# Designing a nanobody against a tail assembly chaperone

The target is a tail assembly chaperone from Chloroflexota, or possibly one domain of it.

Target sequence: MPKAPIELTLYDDADEPIIKLSRVTVPWGILKKAVRLSKTLTQKPEDISDEQIDELTDLVVMIFGEEKVTRDDLEKRADVNDMINVIQSIVSRGRGLVPNAPPAAGK

Starting nanobody, numbered sequentially along the chain like the target: QVQLQESGGGLVQPGGSLRLSCAASGDVSSIVRMGWYRQSPGKQRELVATIYGDGSTNHVYSVKGRFTISRENAKNAWYLQMNSLKPEDTGVYYCHALFRSDSGSWGQGTQVTVSS

In silico complex, binder last:
Amino acid sequence: MPKAPIELTLYDDADEPIIKLSRVTVPWGILKKAVRLSKTLTQKPEDISDEQIDELTDLVVMIFGEEKVTRDDLEKRADVNDMINVIQSIVSRGRGLVPNAPPAAGK
Amino acid sequence: QVQLQESGGGLVQPGGSLRLSCAASGDVSSIVRMGWYRQSPGKQRELVATIYGDGSTNHVYSVKGRFTISRENAKNAWYLQMNSLKPEDTGVYYCHALFRSDSGSWGQGTQVTVSS
């Protein structure tokens, strides 16, 4: 079965969609960073640092490729919840690969 | 379906200027963003600047204030005005079209050499 793609929409200044970025495969080396960032994103919101937000941004650039999306694009054109959902989607995919990991509930 | 051809590269002294052009042929209506990238020998290709269909632009920090990306809609052409050139700007410059389908197309590249 084909894998569900990891997707991210970029918006213009009028909140209209410009493009929906899509990636079917996620390199194994990205999983480790995604898991670490997912843990920090479940901390109290006031404890999330600018550096952690920058790491999330850089990871998303790495996922889609700098020829498709830049840091500036994400900072100006990506929705906050969508950015978090990219990381969570990768972690959910990785949980299916970990032996004895329980299925993700509700997801 | 869309072909891109860069031009305007060359040899220039530090402090000089060049204007690169990217001409598109084919159906350009699907292009949502154009970008300029550069690659120096032995290094990875890196972003320089982008422009979206609505005219909004971004330039990476190392070229801000020196380079300007622009578009001439009537000619299906995009430009990179490069001023105050430095030796570290040396490389092959490529334009890249990002399509609404999230696919892309690269030009063949034009050499820029900044040397005294």
């Amino acid at each position: 079965m084909p894998k569900a793609p990891i997707e991210l929409t970029l918006y213009d200044d009028a909140d209209e969609p410009i493009i929906k970025l899509s990636r079917v495969t996620v390199p194994w080396g990205i999983l480790k960073k995604a898991v670490r960032l997912s843990k920090t994103l479940t901390q109290k919101p006031e404890d999330i640092s600018d550096e952690q937000i920058d790491e999330l941004t850089d990871l998303v650039v790495m996922i889609f490729g700098e020829e498709k999306v830049t840091r500036d694009d994400l900072e100006k054109r990506a929705d906050v919840n969508d950015m978090i959902n990219v990381i969570q989607s990768i972690v959910s995919r990785g949980r299916g690969l970990v032996p004895n990991a329980p299925p993700a509930a509700g997801k | 379906q869309v072909q891109l051809q860069e031009s305007g590269g060359g040899l220039v002294q530090p402090g000089g200027s060049l204007r690169l052009s990217c001409a598109a042929s084919g159906d350009v209506s699907s292009i949502v963003r154009m970008g300029w990238y550069r690659q120096s020998p032995g290094k990875q290709r890196e972003l320089v600047a982008t422009i979206y269909g609505d005219g909004s632009t971004n330039h990476v920090y190392s070229v801000k204030g020196r380079f300007t990306i622009s578009r001439e809609n009537a000619k299906n052409a995009w430009y990179l005005q490069m001023n105050s050139l430095k030796p570290e700007d040396t490389g092959v410059y490529y334009c890249h079209a990002l399509f609404r389908s999230d696919s892309g197309s690269w030009g063949q590249g034009t050499q820029v050499t900044v040397s005294s």

All structures and binding outcomes here are computed predictions, with no experimental measurements behind them.

1. With tyrosine 52 changed to phenylalanine and leucine 98 to methionine, the nanobody's predicted grip is far looser than before. Tyr52, in CDR2, lies against the target's Ile18, Asp73 and Arg77 and hydrogen-bonds to Asp73, while Leu98, in CDR3, rests on the target's Ile19 and Lys68. Phenylalanine cannot make that bond, and methionine is more flexible than leucine, but the variant cannot be placed reliably, and either replacement could be responsible. The starting sequence remains the working design.

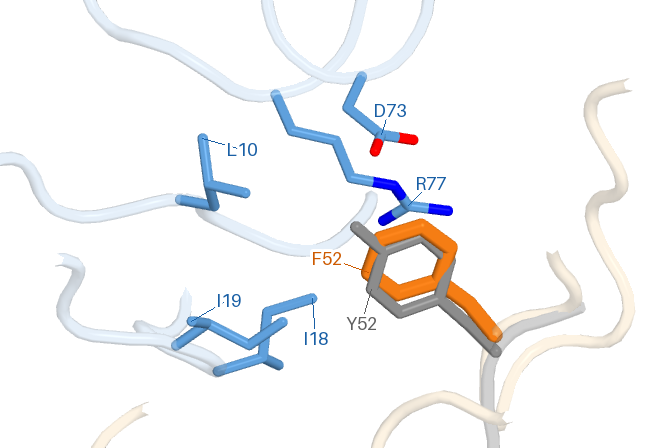
Tyrosine 52 to phenylalanine near the target's Ile18, Asp73 and Arg77, with the old side chain gray, the new one orange and target residues blue. Here and below, any dashes link polar atoms that lie close in one sampled model; some don't hold up in repeat predictions, and the text doesn't count them.

2. Per the model, changing aspartate 102 to leucine probably lowers affinity sharply. This CDR3 aspartate touches the target's Ile19 and Leu21, hydrogen-bonds to the backbone of Ser22, and holds Lys68 through both its own backbone and a salt bridge. Leucine is similar in shape but nonpolar, and no dependable binding position emerges. The polar side-chain contacts seem to matter despite the hydrophobic neighbors, and Asp102 stays.

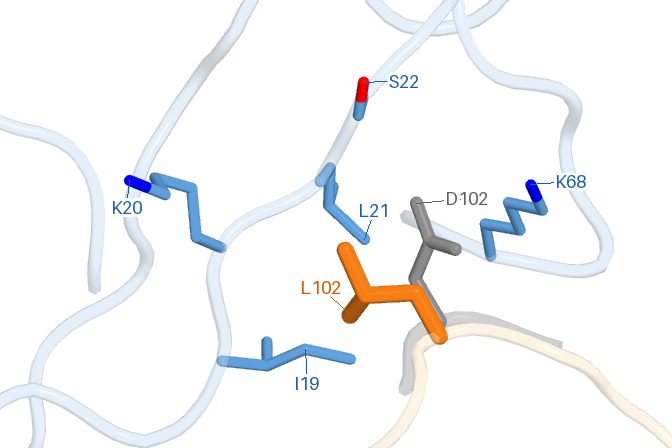
Aspartate 102 to leucine, overlaid on the earlier pose near the target's Leu21, Ser22 and Lys68.

3. Changing valine 28 to isoleucine and asparagine 58 to isoleucine yields a binder predicted to grip much less firmly than the working design. Val28, in CDR1, has no steady contact with the target, whereas Asn58, in CDR2, lies against the target's Asp72. A hydrocarbon beside that carboxylate is a plausible liability, although the complex is too uncertain to separate the replacements. Neither is kept.

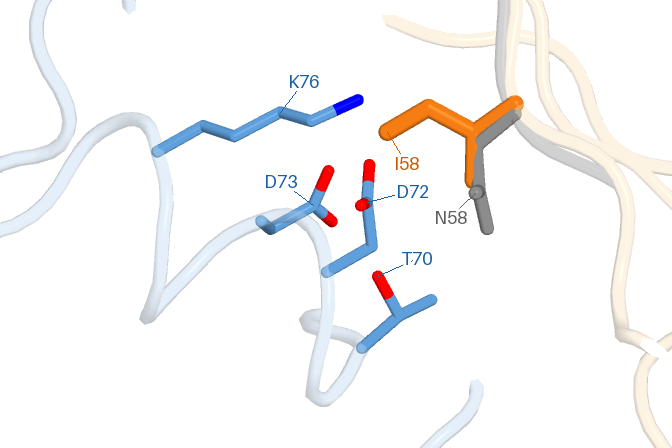
Asparagine 58 to isoleucine, overlaid on the earlier pose near the target's Thr70, Asp72 and Lys76.

4. The tyrosine 52 to glutamate variant has a far looser predicted grip. Its placement on the target is unresolved. Glutamate could in principle pair with the target's Arg77, but it removes the ring that covers Ile18 and brings negative charge toward Asp73, the tyrosine's hydrogen-bond partner. These costs probably dominate, and Tyr52 is retained.

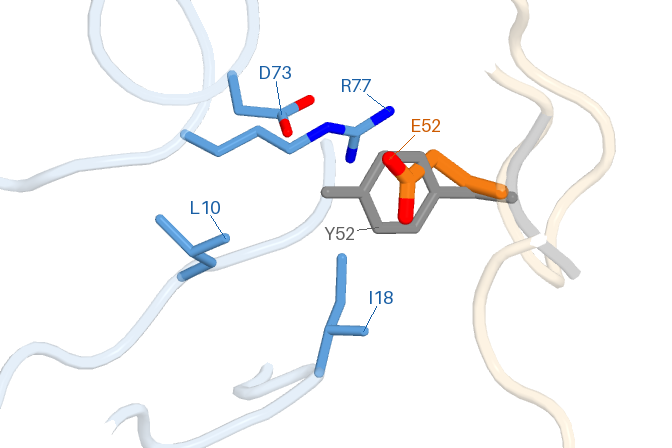
Tyrosine 52 to glutamate, overlaid on the earlier pose near the target's Ile18, Asp73 and Arg77.

5. In the model, changing valine 32 to aspartate and glycine 104 to phenylalanine probably weakens binding greatly. Val32, in CDR1, nestles against the target's Ile18 and Ile19, while Gly104, in CDR3, makes no lasting contact. Burying a charge against isoleucines is usually costly, but without a trustworthy structure the phenylalanine cannot be cleared. The working design is unchanged.

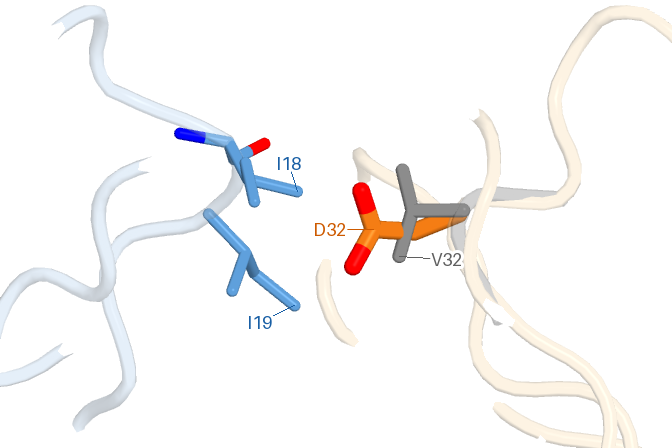
Valine 32 to aspartate, overlaid on the earlier pose beside the target's Ile18 and Ile19.

6. Changing arginine 33 to lysine and leucine 98 to phenylalanine gives a binder expected to hold the target much less firmly. Arg33, in CDR1, hydrogen-bonds to the backbone of the target's Glu67 and Lys68 and forms a salt bridge with Asp73. Lysine keeps the charge but lacks the broad guanidinium group that can span these partners, and phenylalanine may crowd Leu98's place against the target's Ile19. The modelled complex supports no firm explanation, and both replacements are dropped.

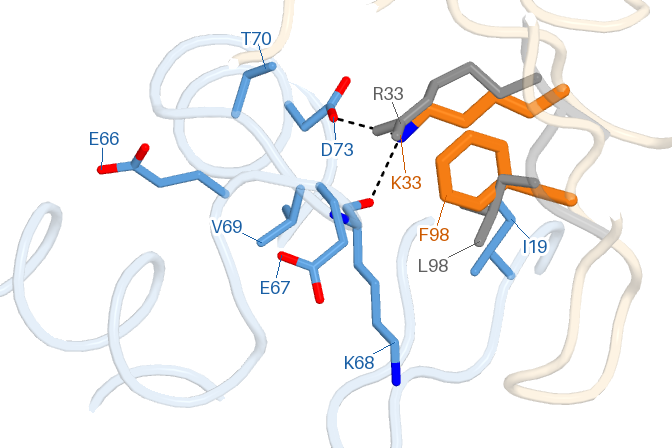
Arginine 33 to lysine and leucine 98 to phenylalanine, with the target's Ile19, Glu67, Lys68 and Asp73.

7. The asparagine 58 to histidine variant's predicted grip is tighter than before. Asparagine only leans on the target's Asp72, whereas histidine keeps that contact and adds a hydrogen bond. Its ring NH is a suitable donor for a carboxylate, which probably explains the gain, even though the binder's Val32 loses contact with the target's Ile19. The His58 variant becomes the working design.

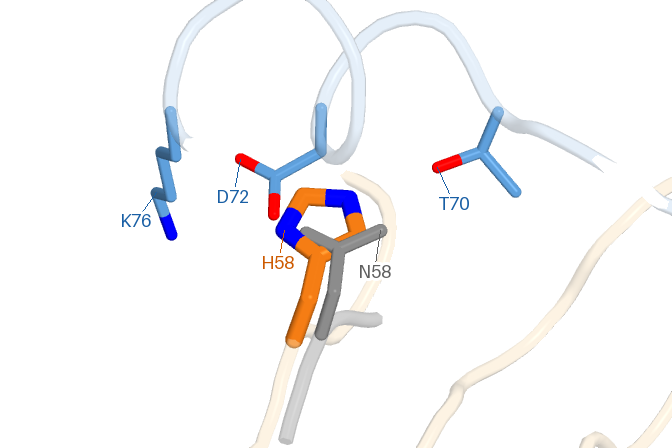
Asparagine 58 to histidine beside the target's Thr70, Asp72 and Lys76.

8. Per the model, changing tyrosine 52 to isoleucine and aspartate 102 to glutamate probably cuts affinity severely. Isoleucine offers neither a ring nor a donor for the target's Asp73. Glutamate preserves the charge, but its extra length may misalign the hydrogen bond to the target's Ser22 backbone. No clear binding arrangement is found to distinguish these effects, so both are set aside.

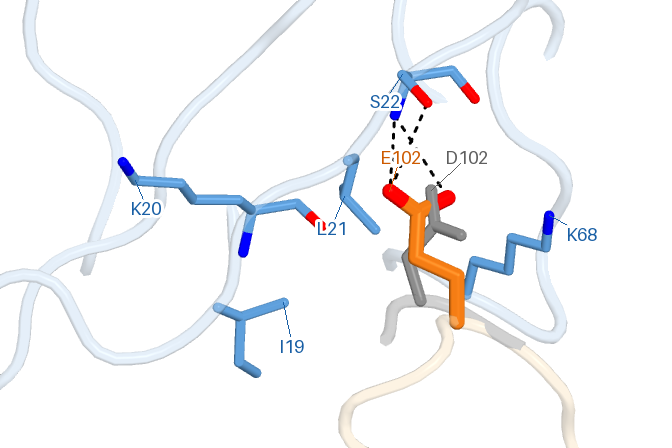
Aspartate 102 to glutamate near the target's Leu21, Ser22 and Lys68.

9. Changing histidine 96 to tyrosine yields a binder predicted to grip about as firmly as the working design. Both rings at this CDR3 position lie against the target's Glu67, but tyrosine loses histidine's hydrogen bond to its backbone. The binder's framework Tyr37 picks up a bond to that backbone, perhaps compensating, while the binder's Asp54 comes close to the like-charged Asp13 of the target. With no net advantage, His96 stays.

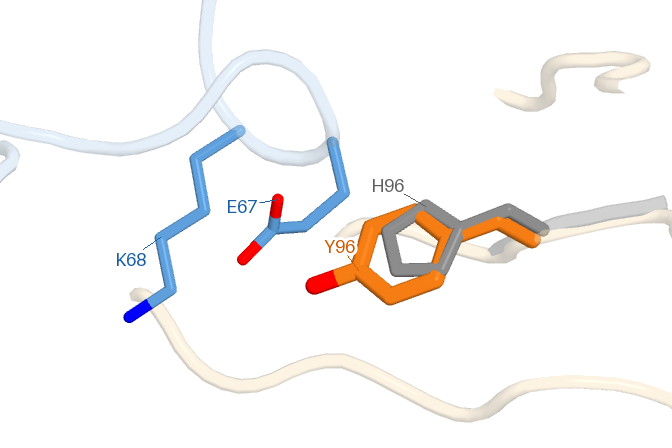
Histidine 96 to tyrosine beside the target's Glu67 and Lys68.

10. With leucine 98 changed to valine and aspartate 102 to asparagine, the computed grip is far looser. Valine may be too short to reach the target's Ile19 and Lys68 as leucine does. Asparagine could still hydrogen-bond to the target's Ser22 but has no charge to attract Lys68. These remain conjectures because the binder's position is uncertain, and the pair is discarded.

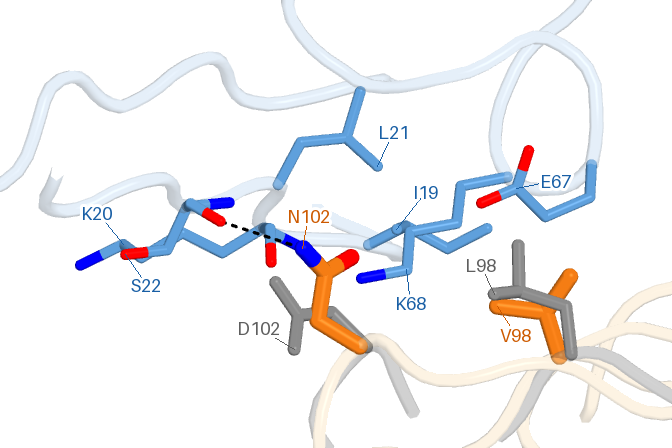
Aspartate 102 to asparagine and leucine 98 to valine, with the target's Ile19, Ser22 and Lys68.

11. According to the model, changing arginine 33 to tyrosine and histidine 96 to tyrosine probably reduces affinity greatly. The variant finds no convincing seat on the target. Since Tyr96 alone is tolerated in design 9, suspicion falls on position 33, where tyrosine cannot reproduce arginine's salt bridge to the target's Asp73 and is unlikely to bridge the Glu67 and Lys68 backbone. Neither replacement is adopted.

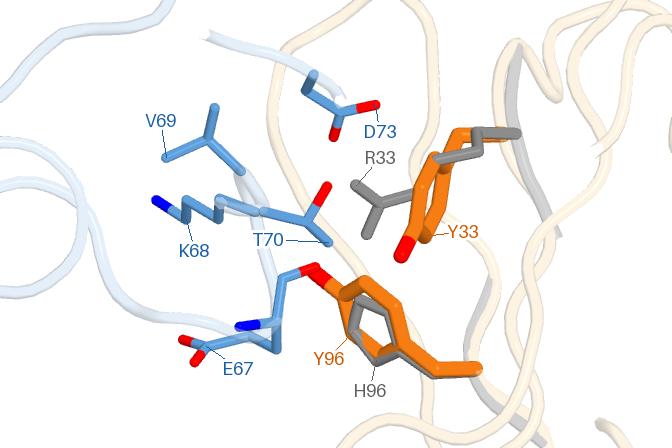
Arginine 33 to tyrosine and histidine 96 to tyrosine, overlaid on the earlier pose near the target's Glu67, Lys68 and Asp73.

12. Changing arginine 100 to lysine and glycine 104 to tyrosine produces a binder predicted to grip more firmly. In the working design, Arg100 of CDR3 only grazes the target's Ile18 and Ile19, whereas lysine hydrogen-bonds to the Ile18 backbone. Tyr104 lays a ring against the target's Glu67 and Lys68, whose long side chains offer a packing surface that glycine leaves unused, although the binder's Tyr37 stops packing against Glu67. Either replacement may supply the gain, and both enter the working design.

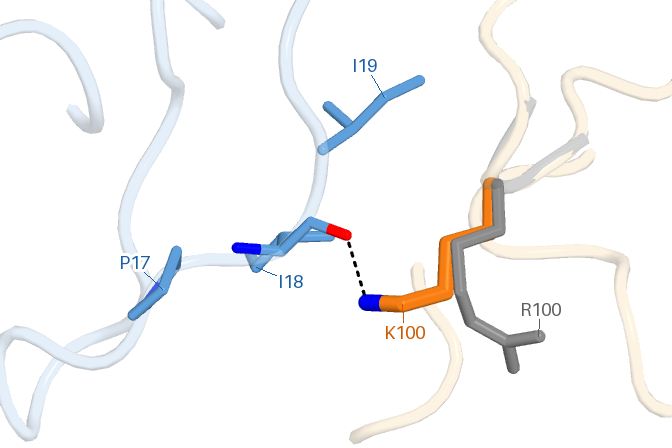
Arginine 100 to lysine beside the target's Pro17, Ile18 and Ile19.

13. The aspartate 102 to valine variant's expected grip is far looser than before. Like leucine in design 2, valine leaves the complex poorly defined. Its side chain can neither bond to the target's Ser22 backbone nor pair with Lys68, which strengthens the inference that hydrophobic contact cannot substitute here. Asp102 is retained.

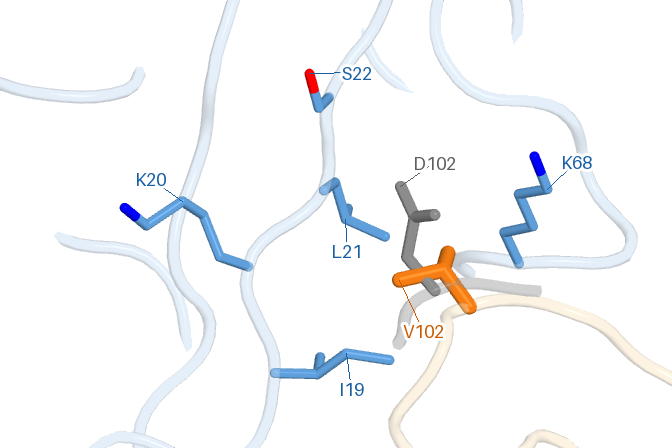
Aspartate 102 to valine near the target's Leu21, Ser22 and Lys68.

14. Per the model, changing tyrosine 52 to phenylalanine and leucine 98 to aspartate probably lowers affinity steeply. Phenylalanine again removes the donor for the target's Asp73, while aspartate puts a charge where leucine meets the target's Ile19. With no reliable structure and Phe52 again accompanied by a change at 98, the hydroxyl's own worth remains unknown. The working design stands.

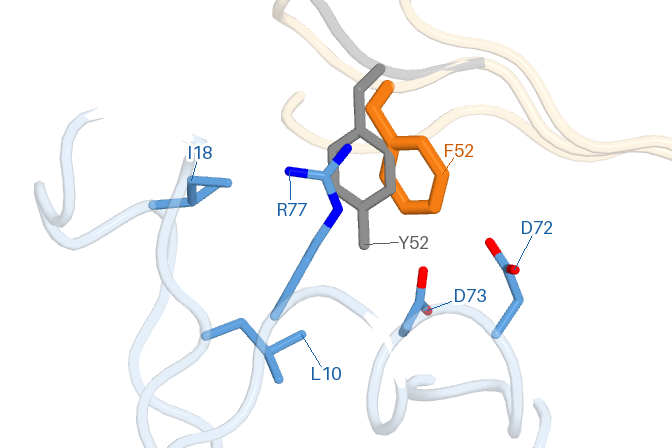
Tyrosine 52 to phenylalanine, overlaid on the earlier pose near the target's Ile18, Asp73 and Arg77.

15. Changing serine 56 to aspartate and tyrosine 104 to asparagine yields a binder predicted to grip less firmly. In CDR2, Asp56 exchanges serine's hydrogen bond to the target's Arg77 for salt bridges with Lys76 and Arg77. The smaller Asn104, however, scarcely reaches the target's Glu67 and Lys68. Lost packing may outweigh the new charge pairs, though neither replacement is tested alone. Both are dropped.

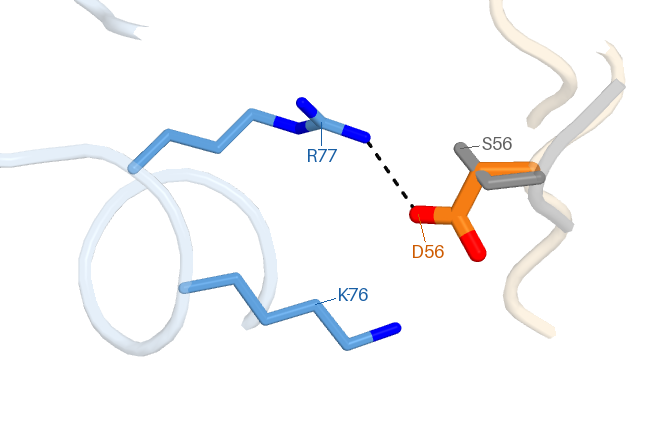
Serine 56 to aspartate beside the target's Lys76 and Arg77.

16. With tyrosine 52 changed to serine and tyrosine 104 to isoleucine, the predicted grip is much looser. Ile104 still lies against the target's Glu67 and Lys68, but Ser52 gives up Ile18 and Asp73 and only brushes Arg77. The binder's His58 also loses its bond to the target's Asp72. The binder's Asp54 gains a salt bridge to the target's Arg77, and Tyr37 regains packing on the target's Glu67, apparently without compensating. The missing ring at 52 is the likelier cause, and both tyrosines stay.

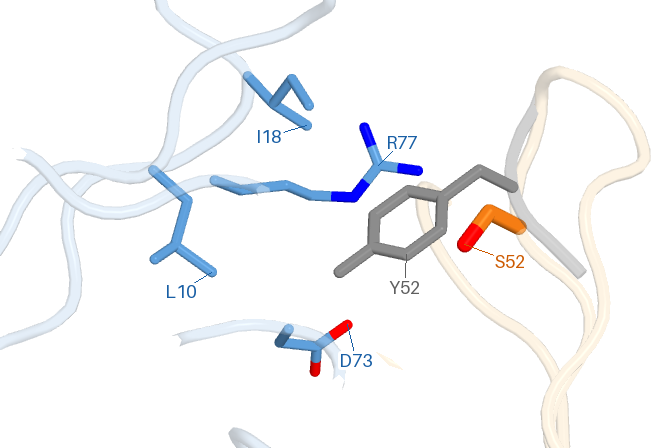
Tyrosine 52 to serine near the target's Ile18, Asp73 and Arg77.

17. In the model, changing histidine 58 to isoleucine probably weakens binding drastically. Isoleucine cannot hydrogen-bond to the target's Asp72, and the binder no longer settles into a definite position. This isolates a residue suspected in design 3 and suggests that the site needs a polar side chain. His58 remains.

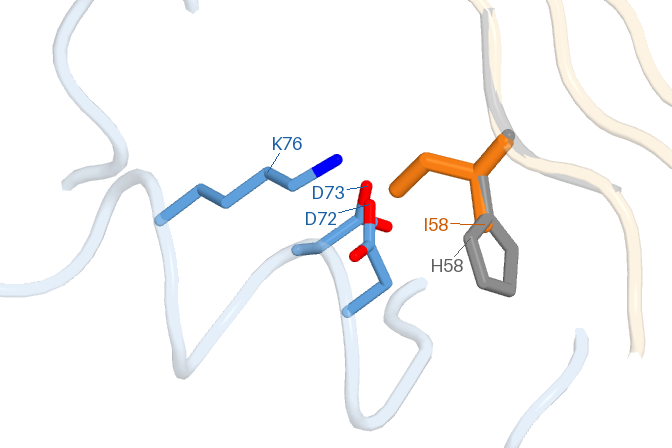
Histidine 58 to isoleucine, overlaid on the earlier pose near the target's Asp72, Asp73 and Lys76.

18. Changing tyrosine 52 to aspartate and serine 56 to valine gives a binder expected to hold on far less firmly. Aspartate removes the ring and places a like charge near the target's Asp73, echoing design 4, while valine forfeits serine's hydrogen bond to the target's Arg77. The complex is too doubtful to apportion the loss, and neither is kept.

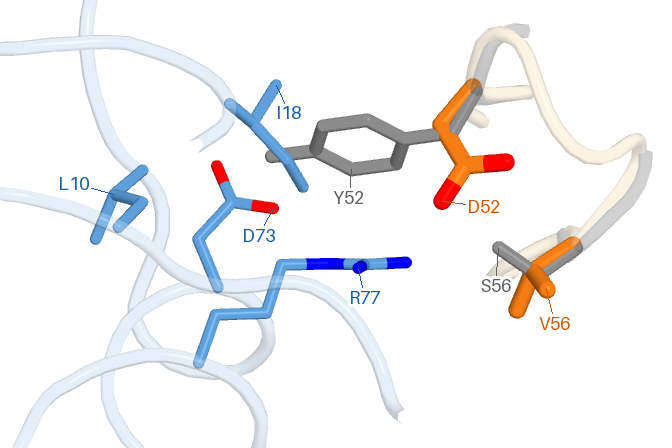
Tyrosine 52 to aspartate and serine 56 to valine, overlaid on the earlier pose near the target's Ile18, Asp73 and Arg77.

19. With tyrosine 52 changed to tryptophan and serine 56 to lysine, the predicted grip is tighter than before. Tryptophan preserves tyrosine's contacts with the target, including the hydrogen bond to Asp73, and its larger ring system also reaches Leu10 and Ile19. Lys56 trades serine's bond to the target's Arg77 for a salt bridge with Asp13, while the binder's Asp54 now pairs with Arg77. Wider packing and better charge matching may both contribute, and both replacements join the working design.

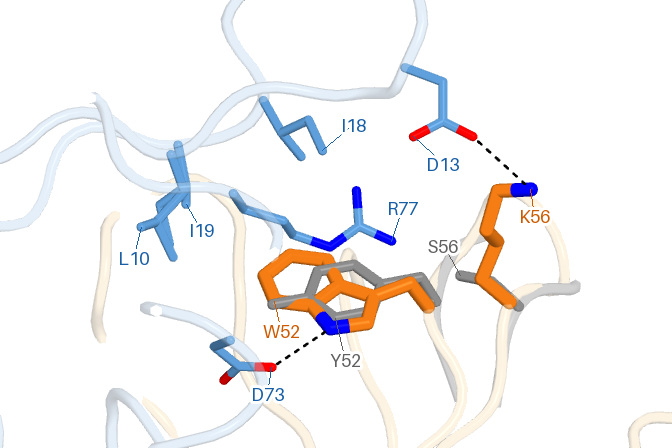
Tyrosine 52 to tryptophan and serine 56 to lysine, with the target's Leu10, Asp13, Ile18, Ile19, Asp73 and Arg77.

Design 19 is the best overall, with a confidently modelled interface and far stronger predicted binding than the starting nanobody. It carries Trp52, Lys56, His58, Lys100 and Tyr104.

Final sequence: QVQLQESGGGLVQPGGSLRLSCAASGDVSSIVRMGWYRQSPGKQRELVATIWGDGKTHHVYSVKGRFTISRENAKNAWYLQMNSLKPEDTGVYYCHALFKSDSYSWGQGTQVTVSS

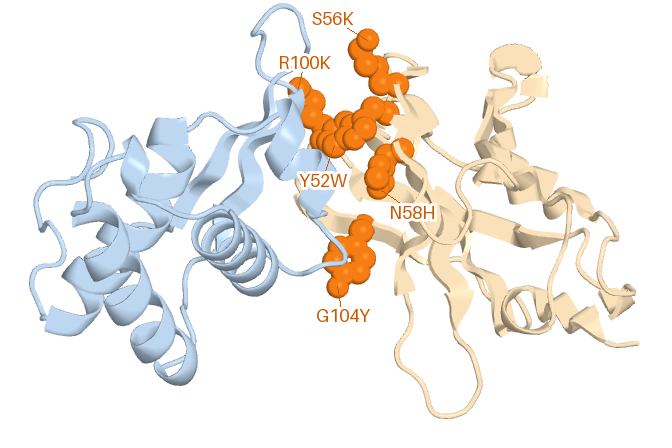
The final complex, with the target pale blue, the binder pale orange and the side chains that differ from the start as orange spheres.

Against this target, the predictions favor a large aromatic hydrogen-bond donor at binder position 52, covering the hydrophobic strand residues around Ile18 while bonding to the helical Asp73. They favor histidine at 58 for the target's Asp72, and aspartate at 102 for its Ser22 backbone and Lys68. Arg33, which links the target's Glu67 and Lys68 backbone to Asp73, and the hydrophobic Val32 and Leu98 also appear worth preserving, though they are changed only in pairs.

On similarly paired evidence, the predictions favor a bulky residue at 104 over the target's Glu67 and Lys68, lysine at 100 for its Ile18 backbone, and lysine at 56 for its Asp13. Position 96 accepts histidine or tyrosine. They disfavor small or acidic residues at 52 and purely hydrocarbon side chains at 58 and 102.